The target is a cytochrome c domain-containing protein from Pseudomonadota, and the sequence used may be just one domain of it. The binding site is made of helical residues and neighbouring loops, with polar side chains set among hydrophobic ones.

Target sequence: MGVSAVHAQNTARPGGEKTASCEQCHGPRGATPVQGLIPKLCGQNAEYLEAQLLEFQDGRRPQPIMHATTNLLSKDIIKQLAVYFANAPCSQK

The starting design was an 82-residue minibinder that faced the site with its second and third helices.

Starting sequence: MRAEVERLRRIIEYLARSAEPDDRYPIAAMRALALVLEMAVDDMEEKGSASREERRKFAENVRLLRRIIREFARRKGLSVPA

Here is the predicted structure of the unmutated complex.
Amino acid sequence: MGVSAVHAQNTARPGGEKTASCEQCHGPRGATPVQGLIPKLCGQNAEYLEAQLLEFQDGRRPQPIMHATTNLLSKDIIKQLAVYFANAPCSQK
Amino acid sequence: MRAEVERLRRIIEYLARSAEPDDRYPIAAMRALALVLEMAVDDMEEKGSASREERRKFAENVRLLRRIIREFARRKGLSVPA
């Protein structure tokens, strides 16, 4: 197998475009939301993010924009997005 | 599906040219929803199929995006495409 860093990078990243929709409102890496009521995603707990995304998706947490954003994503992609943002730094370097 | 998403994206970028700083969120929301639709079309085309559930969810998302577009255009005094 290839080097572990490359292999981990391939398995830890959702497709680049899948994070792009989130980042429209939450900012790059979820760190700079476009308005104050939109939360930062960077550095949050991965299990919490996943649970929240699933609740938006199935309507248990009502919010039309977040429902539409998660509506067509697989549960596996939702988990990958949660892990991505949980591990994203809130400061870019 | 793709042609509809492409048209909606063109409309959004047209509206974005009239955006003021206070419009940052609605423009971001429209762009986010269009990107989600584009990714869904890309996935369905790669698979060569779309399930009934996927089609329903796609249509639901399109209806919301069109509503947001119309509400924004109305507020800015622009024509609202059908």
């Amino acid at each position: 197998m290839g080097v572990s860093a490359v292999h981990a990078q391939n398995t830890a990243r959702p497709g680049g475009e899948k994070t792009a929709s989130c980042e429209q409102c939450h900012g790059p890496r979820g760190a700079t939301p476009v308005q104050g009521l939109i939360p930062k995603l960077c550095g949050q707990n991965a299990e919490y993010l996943e649970a929240q995304l699933l609740e938006f998706q199935d309507g248990r947490r009502p919010q039309p924009i977040m429902h539409a954003t998660t509506n067509l994503l697989s549960k596996d992609i939702i988990k990958q997005l949660a892990v991505y943002f949980a591990n994203a730094p809130c400061s870019q370097k | 599906m793709r042609a509809e998403v492409e048209r909606l994206r063109r409309i959004i970028e047209y509206l974005a040219r009239s955006a003021e700083p206070d419009d940052r969120y609605p423009i971001a929301a429209m762009r986010a929803l269009a990107l989600v639709l584009e990714m869904a079309v890309d996935d369905m085309e790669e698979k060569g199929s779309a399930s009934r559930e996927e089609r329903r969810k796609f249509a639901e998302n399109v209806r919301l995006l069109r509503r947001i577009i119309r509400e924004f255009a109305r507020r800015k005094g622009l024509s609202v495409p059908a």

All structures and outcomes described here are predictions from a structural model, plausible but untested by experiment. Every substitution was made in the binder, and each mutant was compared with the parent sequence, meaning the best design up to that point.

Changing tyrosine 25 to phenylalanine in helix 2 and leucine 64 to tryptophan in helix 3 weakened the modelled interaction. Phe25 kept the tyrosine's contacts with target Cys25, Val34, Gln35 and Ile38 and added Ile65, while Trp64 lay against target Pro64 as leucine had. These contacts did not explain the decline, and neither substitution could be singled out.

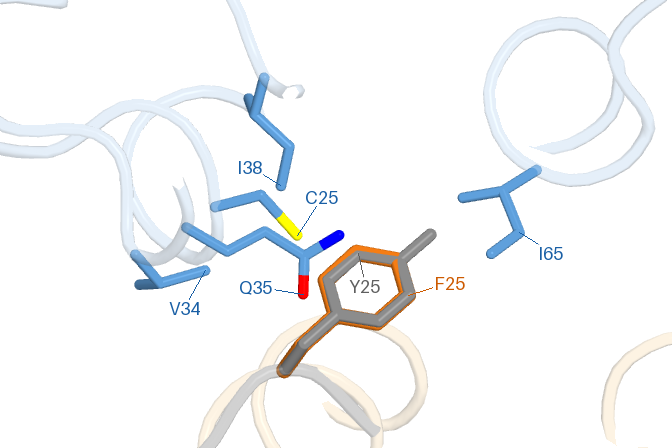
Tyrosine 25 to phenylalanine near target Cys25, Val34, Gln35, Ile38 and Ile65, with the old side chain gray, the new one orange and target residues blue. Here and below, any dashes link polar atoms that lie close in one sampled model; the text follows the consensus of the predictions, so the two can differ.

With methionine 39 changed to alanine in helix 2, the mutant was predicted to bind better and became the parent sequence. Methionine had rested against target Glu17 and Lys18, whereas alanine touched only Lys18. A small, helix-favouring residue may have fitted beside these charged groups more easily than a long, flexible, hydrophobic one.

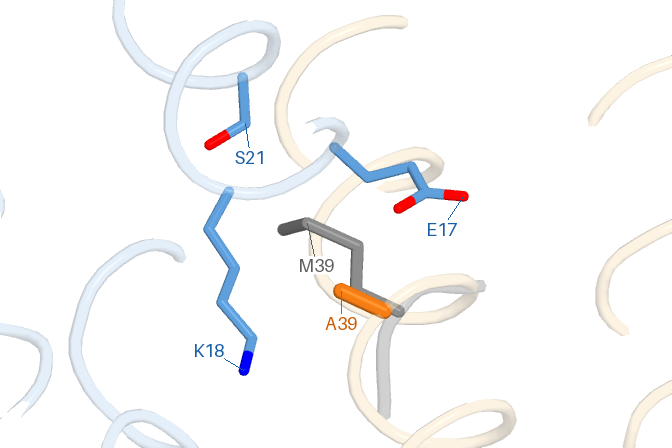
Methionine 39 to alanine, with target Glu17, Lys18 and Ser21.

The substitution of leucine 35 to arginine, one turn earlier, underperformed in silico. Leucine had touched target Glu17, Ala20, Ser21 and Gln24. Arginine kept the last three contacts and formed a salt bridge with Glu17. Stripping water from a charged group is costly, and here that cost may have exceeded what the ion pair returned.

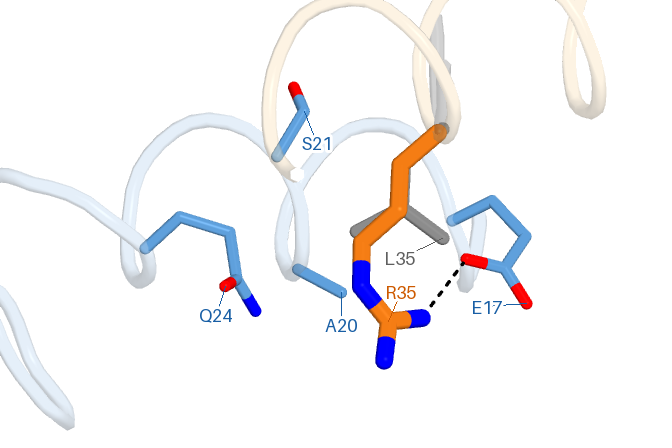
Leucine 35 to arginine, with target Glu17, Ala20, Ser21 and Gln24.

The mutant combining valine 36 to isoleucine with isoleucine 68 to leucine outperformed in silico, and both substitutions were carried forward. In helix 2, Val36 had contacted only target Thr69, but Ile36 also reached Lys18, Ser21 and Leu73. Binder position 68, in helix 3, merely grazed target Ile65 with either residue. Fuller packing at position 36 was the likelier cause, though it was not tested alone.

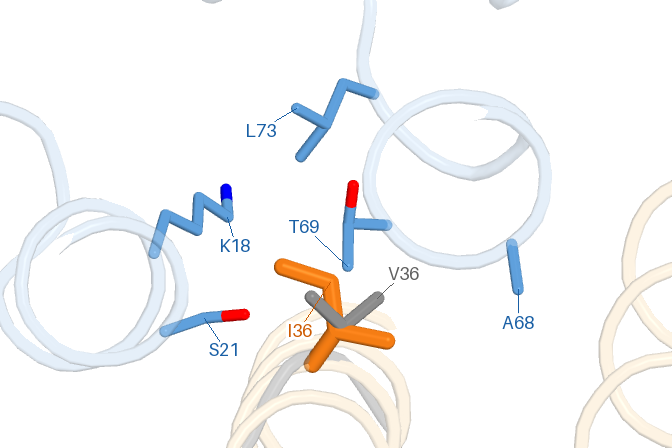
Valine 36 to isoleucine, with target Lys18, Ser21, Ala68, Thr69 and Leu73.

Changing glutamate 38 to arginine and glutamate 54 to arginine left predicted binding about the same, so the parent sequence stayed. In helix 2, Arg38 replaced a like-charge encounter with target Glu17 by a salt bridge. In helix 3, Arg54 hydrogen-bonded to the backbone of target Leu72, which glutamate had only brushed. Binder Glu60 meanwhile lost its hydrogen bond to target His67, possibly offsetting these gains.

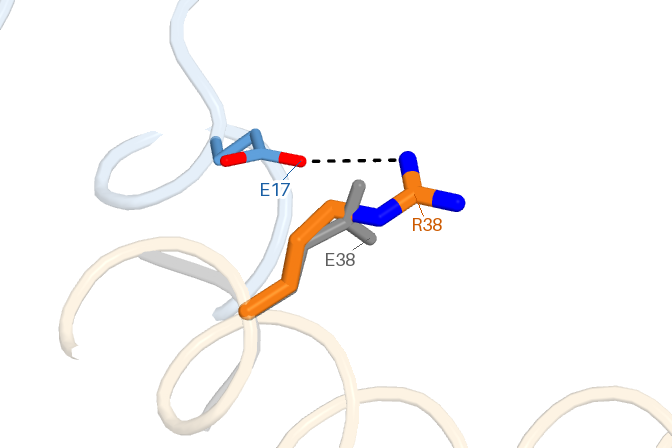
Glutamate 38 to arginine, with target Glu17.

The pairing of tyrosine 25 to asparagine with alanine 29 to aspartate was predicted to bind worse. Asn25 hydrogen-bonded to target Gln35 but gave up the ring's packing against Cys25, Val34 and Ile38. Asp29, a turn along helix 2, placed a charge against the hydrophobic target Ile65, where alanine had sat. Either the lost packing or the poorly matched charge could have been responsible.

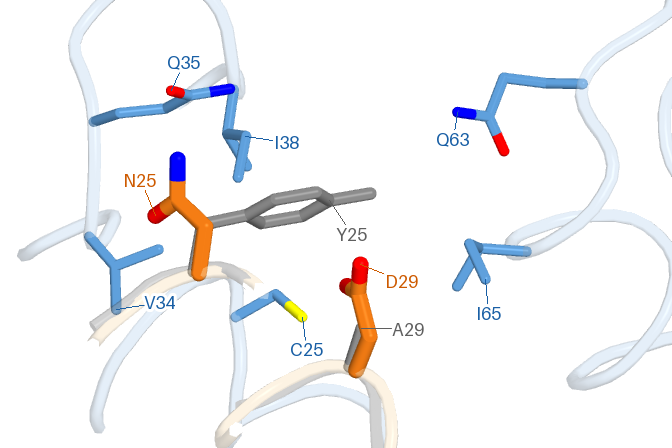
Tyrosine 25 to asparagine and alanine 29 to aspartate, with target Cys25, Val34, Gln35, Ile38 and Ile65.

In helix 3, glutamate 54 to arginine together with lysine 57 to arginine made no appreciable difference in silico and was not kept. Arg54 again reached the backbone of target Leu72. Arg57 reproduced the lysine's hydrogen bond to the backbone of target Asn71 and its packing on Asn71 and Leu72, suggesting that either long, basic side chain could serve.

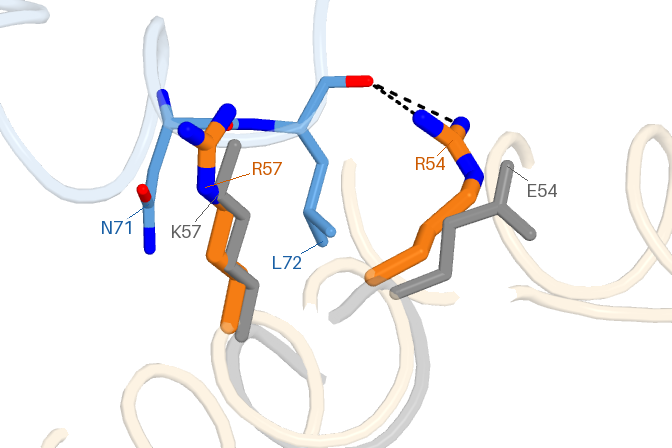
Lysine 57 to arginine and glutamate 54 to arginine, with target Asn71 and Leu72.

Changing leucine 33 to isoleucine and proline 81 to asparagine strengthened the modelled interaction, giving a new parent sequence. Ile33, in helix 2, met target Ala68 just as leucine had, and position 81, in a loop near the binder's end, had no lasting target contact before or after. Elsewhere, binder Ile36 gained contact with target Leu72, and binder Ala39 with target Glu17. The helix may have settled more snugly, but the credit could not be divided between the substitutions.

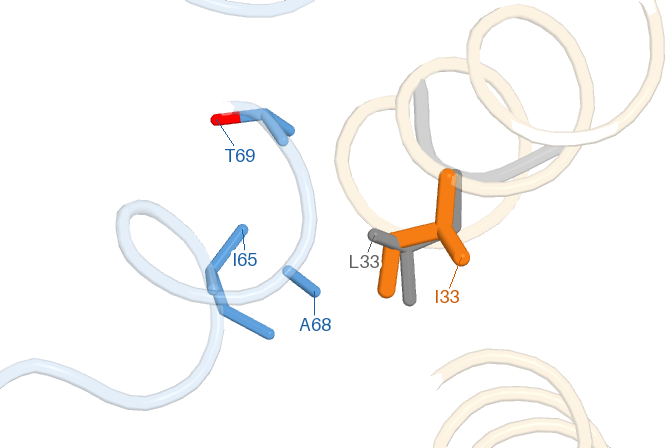
Leucine 33 to isoleucine, with target Ile65, Ala68 and Thr69.

A mutant with isoleucine 36 to methionine and glutamate 38 to arginine performed much like the parent sequence in silico and was set aside. Met36 kept target Lys18, Ser21 and Thr69 and exchanged Leu72 for Leu73, so it appeared to fill the space comparably. Arg38 again paired with target Glu17, while binder Ala39 lost a backbone hydrogen bond to that residue.

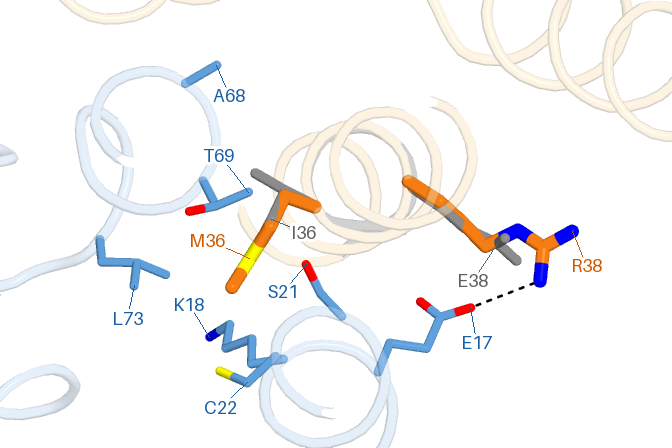
Isoleucine 36 to methionine and glutamate 38 to arginine, with target Glu17, Lys18, Ser21, Thr69 and Leu73.

When alanine 28 went to aspartate and aspartate 43 to phenylalanine, both in helix 2, the modelled interaction got weaker. Ala28 had lain against target Gln24 and Cys25, but aspartate kept only Gln24. Phe43 gave up the salt bridge to target Lys18 and found no stable partner, and binder Lys57 lost its bond to the backbone of target Asn71. Any of these losses could have contributed.

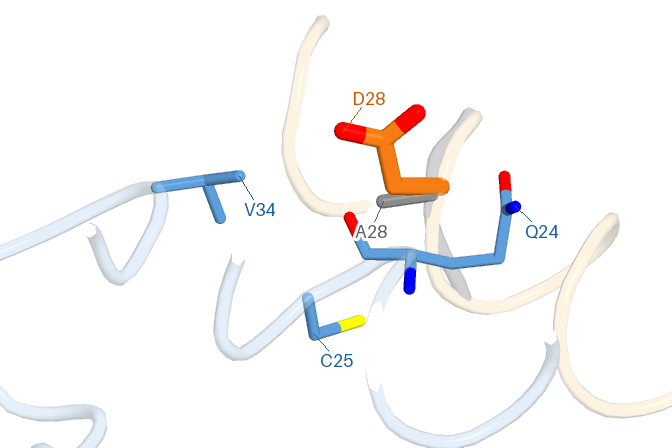
Alanine 28 to aspartate, with target Gln24, Cys25 and Val34.

The combination of alanine 32 to isoleucine and lysine 57 to histidine was predicted to bind far worse. The model could not place this mutant reliably, so its contacts were unknown. In the parent sequence, Ala32 in helix 2 sat against target Ser21 and Gln24, close enough for a backbone hydrogen bond to Ser21. A branched side chain may not have fitted there, although the shorter His57 might also have failed to reach target Asn71.

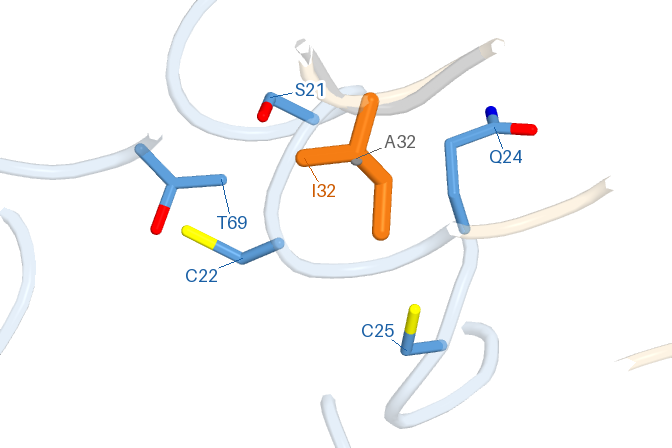
Alanine 32 to isoleucine, laid onto the parent sequence's pose, with target Ser21, Cys22, Gln24, Cys25 and Thr69.

Predicted binding held steady with aspartate 42 to glutamate and leucine 64 to alanine, and neither was retained. Position 42, in helix 2, still presented a negative charge near target Glu17. Ala64 lost the leucine's contact with target Pro64, while binder Leu68 came to rest on target Ile65. The Pro64 contact therefore seemed dispensable, or easily compensated.

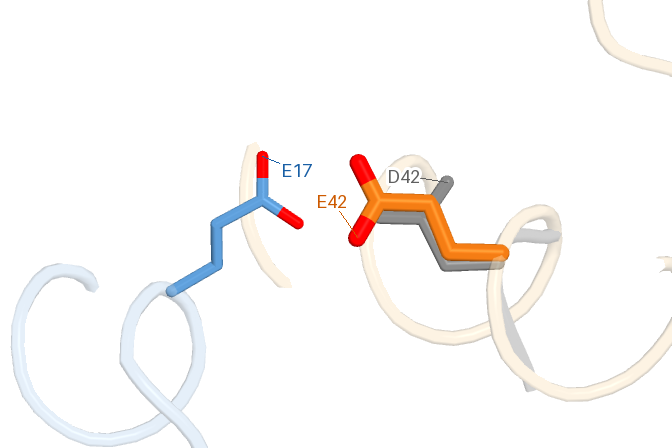
Aspartate 42 to glutamate, with target Glu17.

Changing arginine 31 to glutamate and glutamate 60 to glutamine was likewise neutral in silico, leaving the parent sequence in place. Position 31, in helix 2, leaned on target Gln24 with either charge. In helix 3, Gln60 lost the hydrogen bond to target His67 and only skimmed His67 and Asn71. Neither original charge appeared essential.

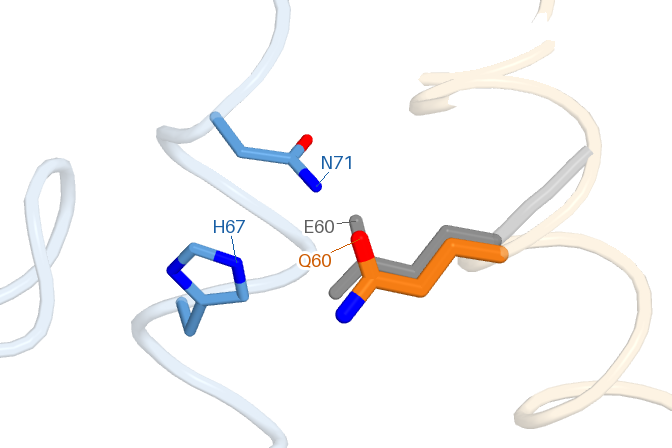
Glutamate 60 to glutamine, with target His67 and Asn71.

The mutant carrying aspartate 43 to glutamate and serine 49 to glycine matched the parent sequence in silico without replacing it. The longer acid preserved the salt bridge to target Lys18, and position 49, in a loop, made no persistent target contact as either residue.

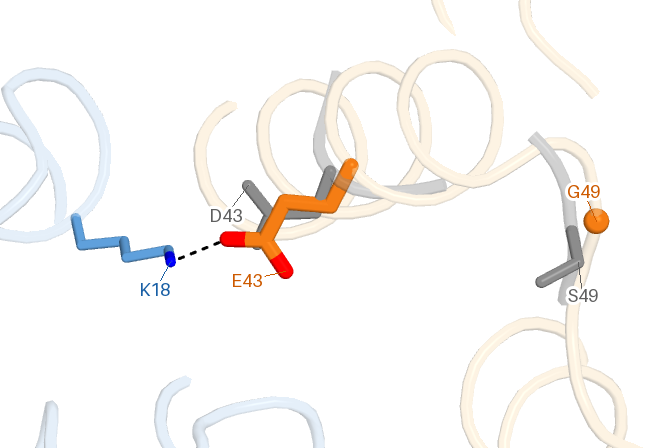
Aspartate 43 to glutamate and serine 49 to glycine, with target Lys18.

On its own, alanine 32 to valine made the modelled interaction far weaker. Valine still touched target Ser21 and Gln24, but the backbone hydrogen bond to Ser21 disappeared. Binder Tyr25 also lost target Cys25 and Val34, and binder Ala28 lost target Gln24. The added bulk probably wedged helix 2 away from the surface, which would also account for the earlier result with Ile32.

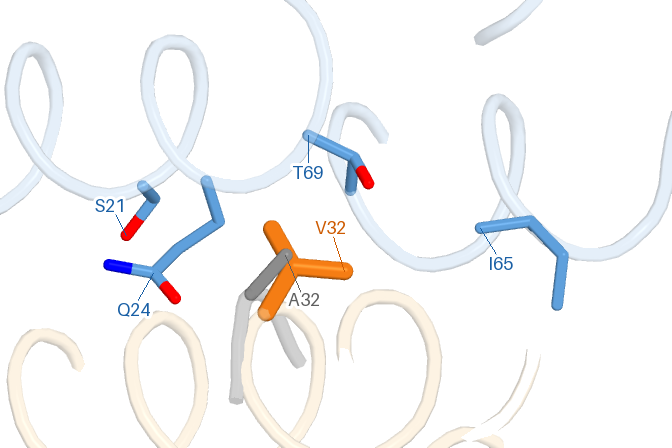
Alanine 32 to valine, with target Ser21, Gln24, Ile65 and Thr69.

The single substitution of glutamate 60 to serine left predicted binding essentially unchanged and was not adopted. Serine lost the hydrogen bond to target His67 and made no steady contact in its place. As with Gln60, that bond seemed to contribute little, perhaps because water could satisfy both partners.

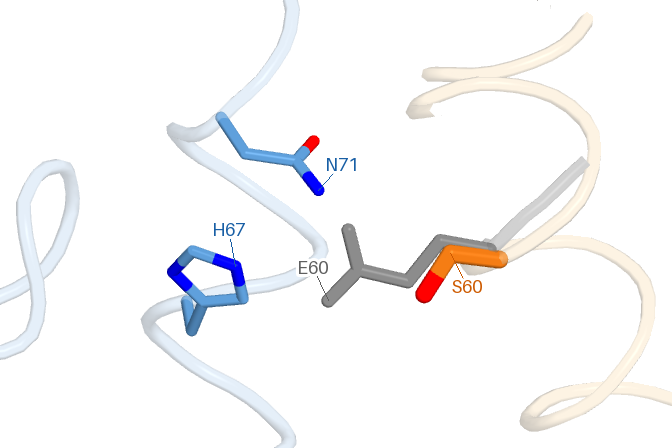
Glutamate 60 to serine, with target His67 and Asn71.

The mutant with alanine 28 to isoleucine and alanine 29 to arginine underperformed in silico. Ile28 still contacted target Gln24 and Cys25, and Arg29 still contacted target Ile65. However, binder Tyr25 lost target Cys25 and Val34, and binder Arg31 lost target Gln24. One or both larger side chains probably disturbed the close approach of helix 2.

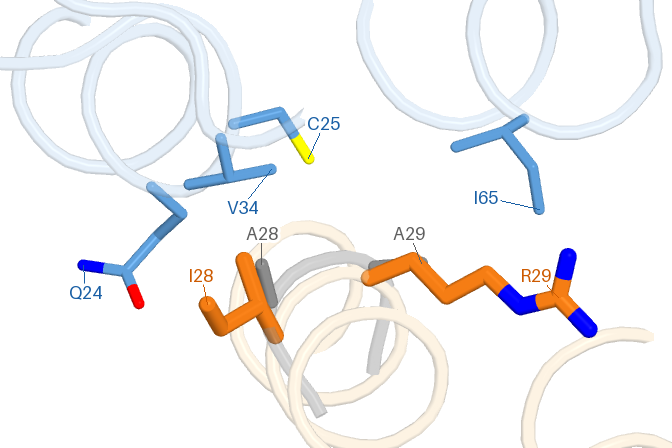
Alanine 28 to isoleucine and alanine 29 to arginine, with target Gln24, Cys25, Val34 and Ile65.

The best design overall carried leucine 33 to isoleucine, valine 36 to isoleucine, methionine 39 to alanine, isoleucine 68 to leucine and proline 81 to asparagine. It was predicted to bind far better than the starting design, with a confidently modelled interface.

Final sequence: MRAEVERLRRIIEYLARSAEPDDRYPIAAMRAIALILEAAVDDMEEKGSASREERRKFAENVRLLRRLIREFARRKGLSVNA

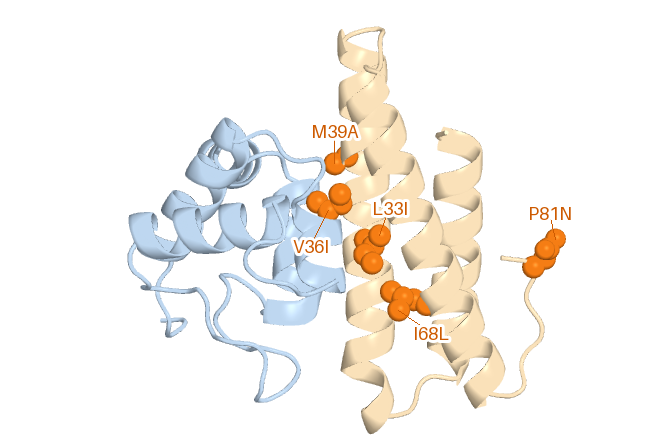
The final complex, with the target pale blue, the binder pale orange and side chains that differ from the start as orange spheres.

For this target, the predictions favoured a closely seated helix 2. The clearest requirement was alanine at binder position 32, against target Ser21 and Gln24. Alanine was also preferred to methionine at position 39, and mutants with larger or charged residues at 28 and 29 fared worse, though always alongside another substitution. Around these small residues, the predictions favoured Tyr25 over target Cys25, Val34, Gln35 and Ile38, hydrophobic residues at 33 and 35, and isoleucine or methionine at 36, between target Ser21 and Thr69.

At the edges, the favoured designs kept an acid at binder position 43 for target Lys18 and a long basic residue at 57 for target Asn71. Binder Asn61, never varied, hydrogen-bonded to target Ala68 and Asn71, while positions 31 and 60 seemed tolerant, as did shortening 64. New salt bridges to target Glu17 brought no predicted gain. The changes to avoid were those that added bulk beneath helix 2 or traded its hydrophobic packing for polar contacts.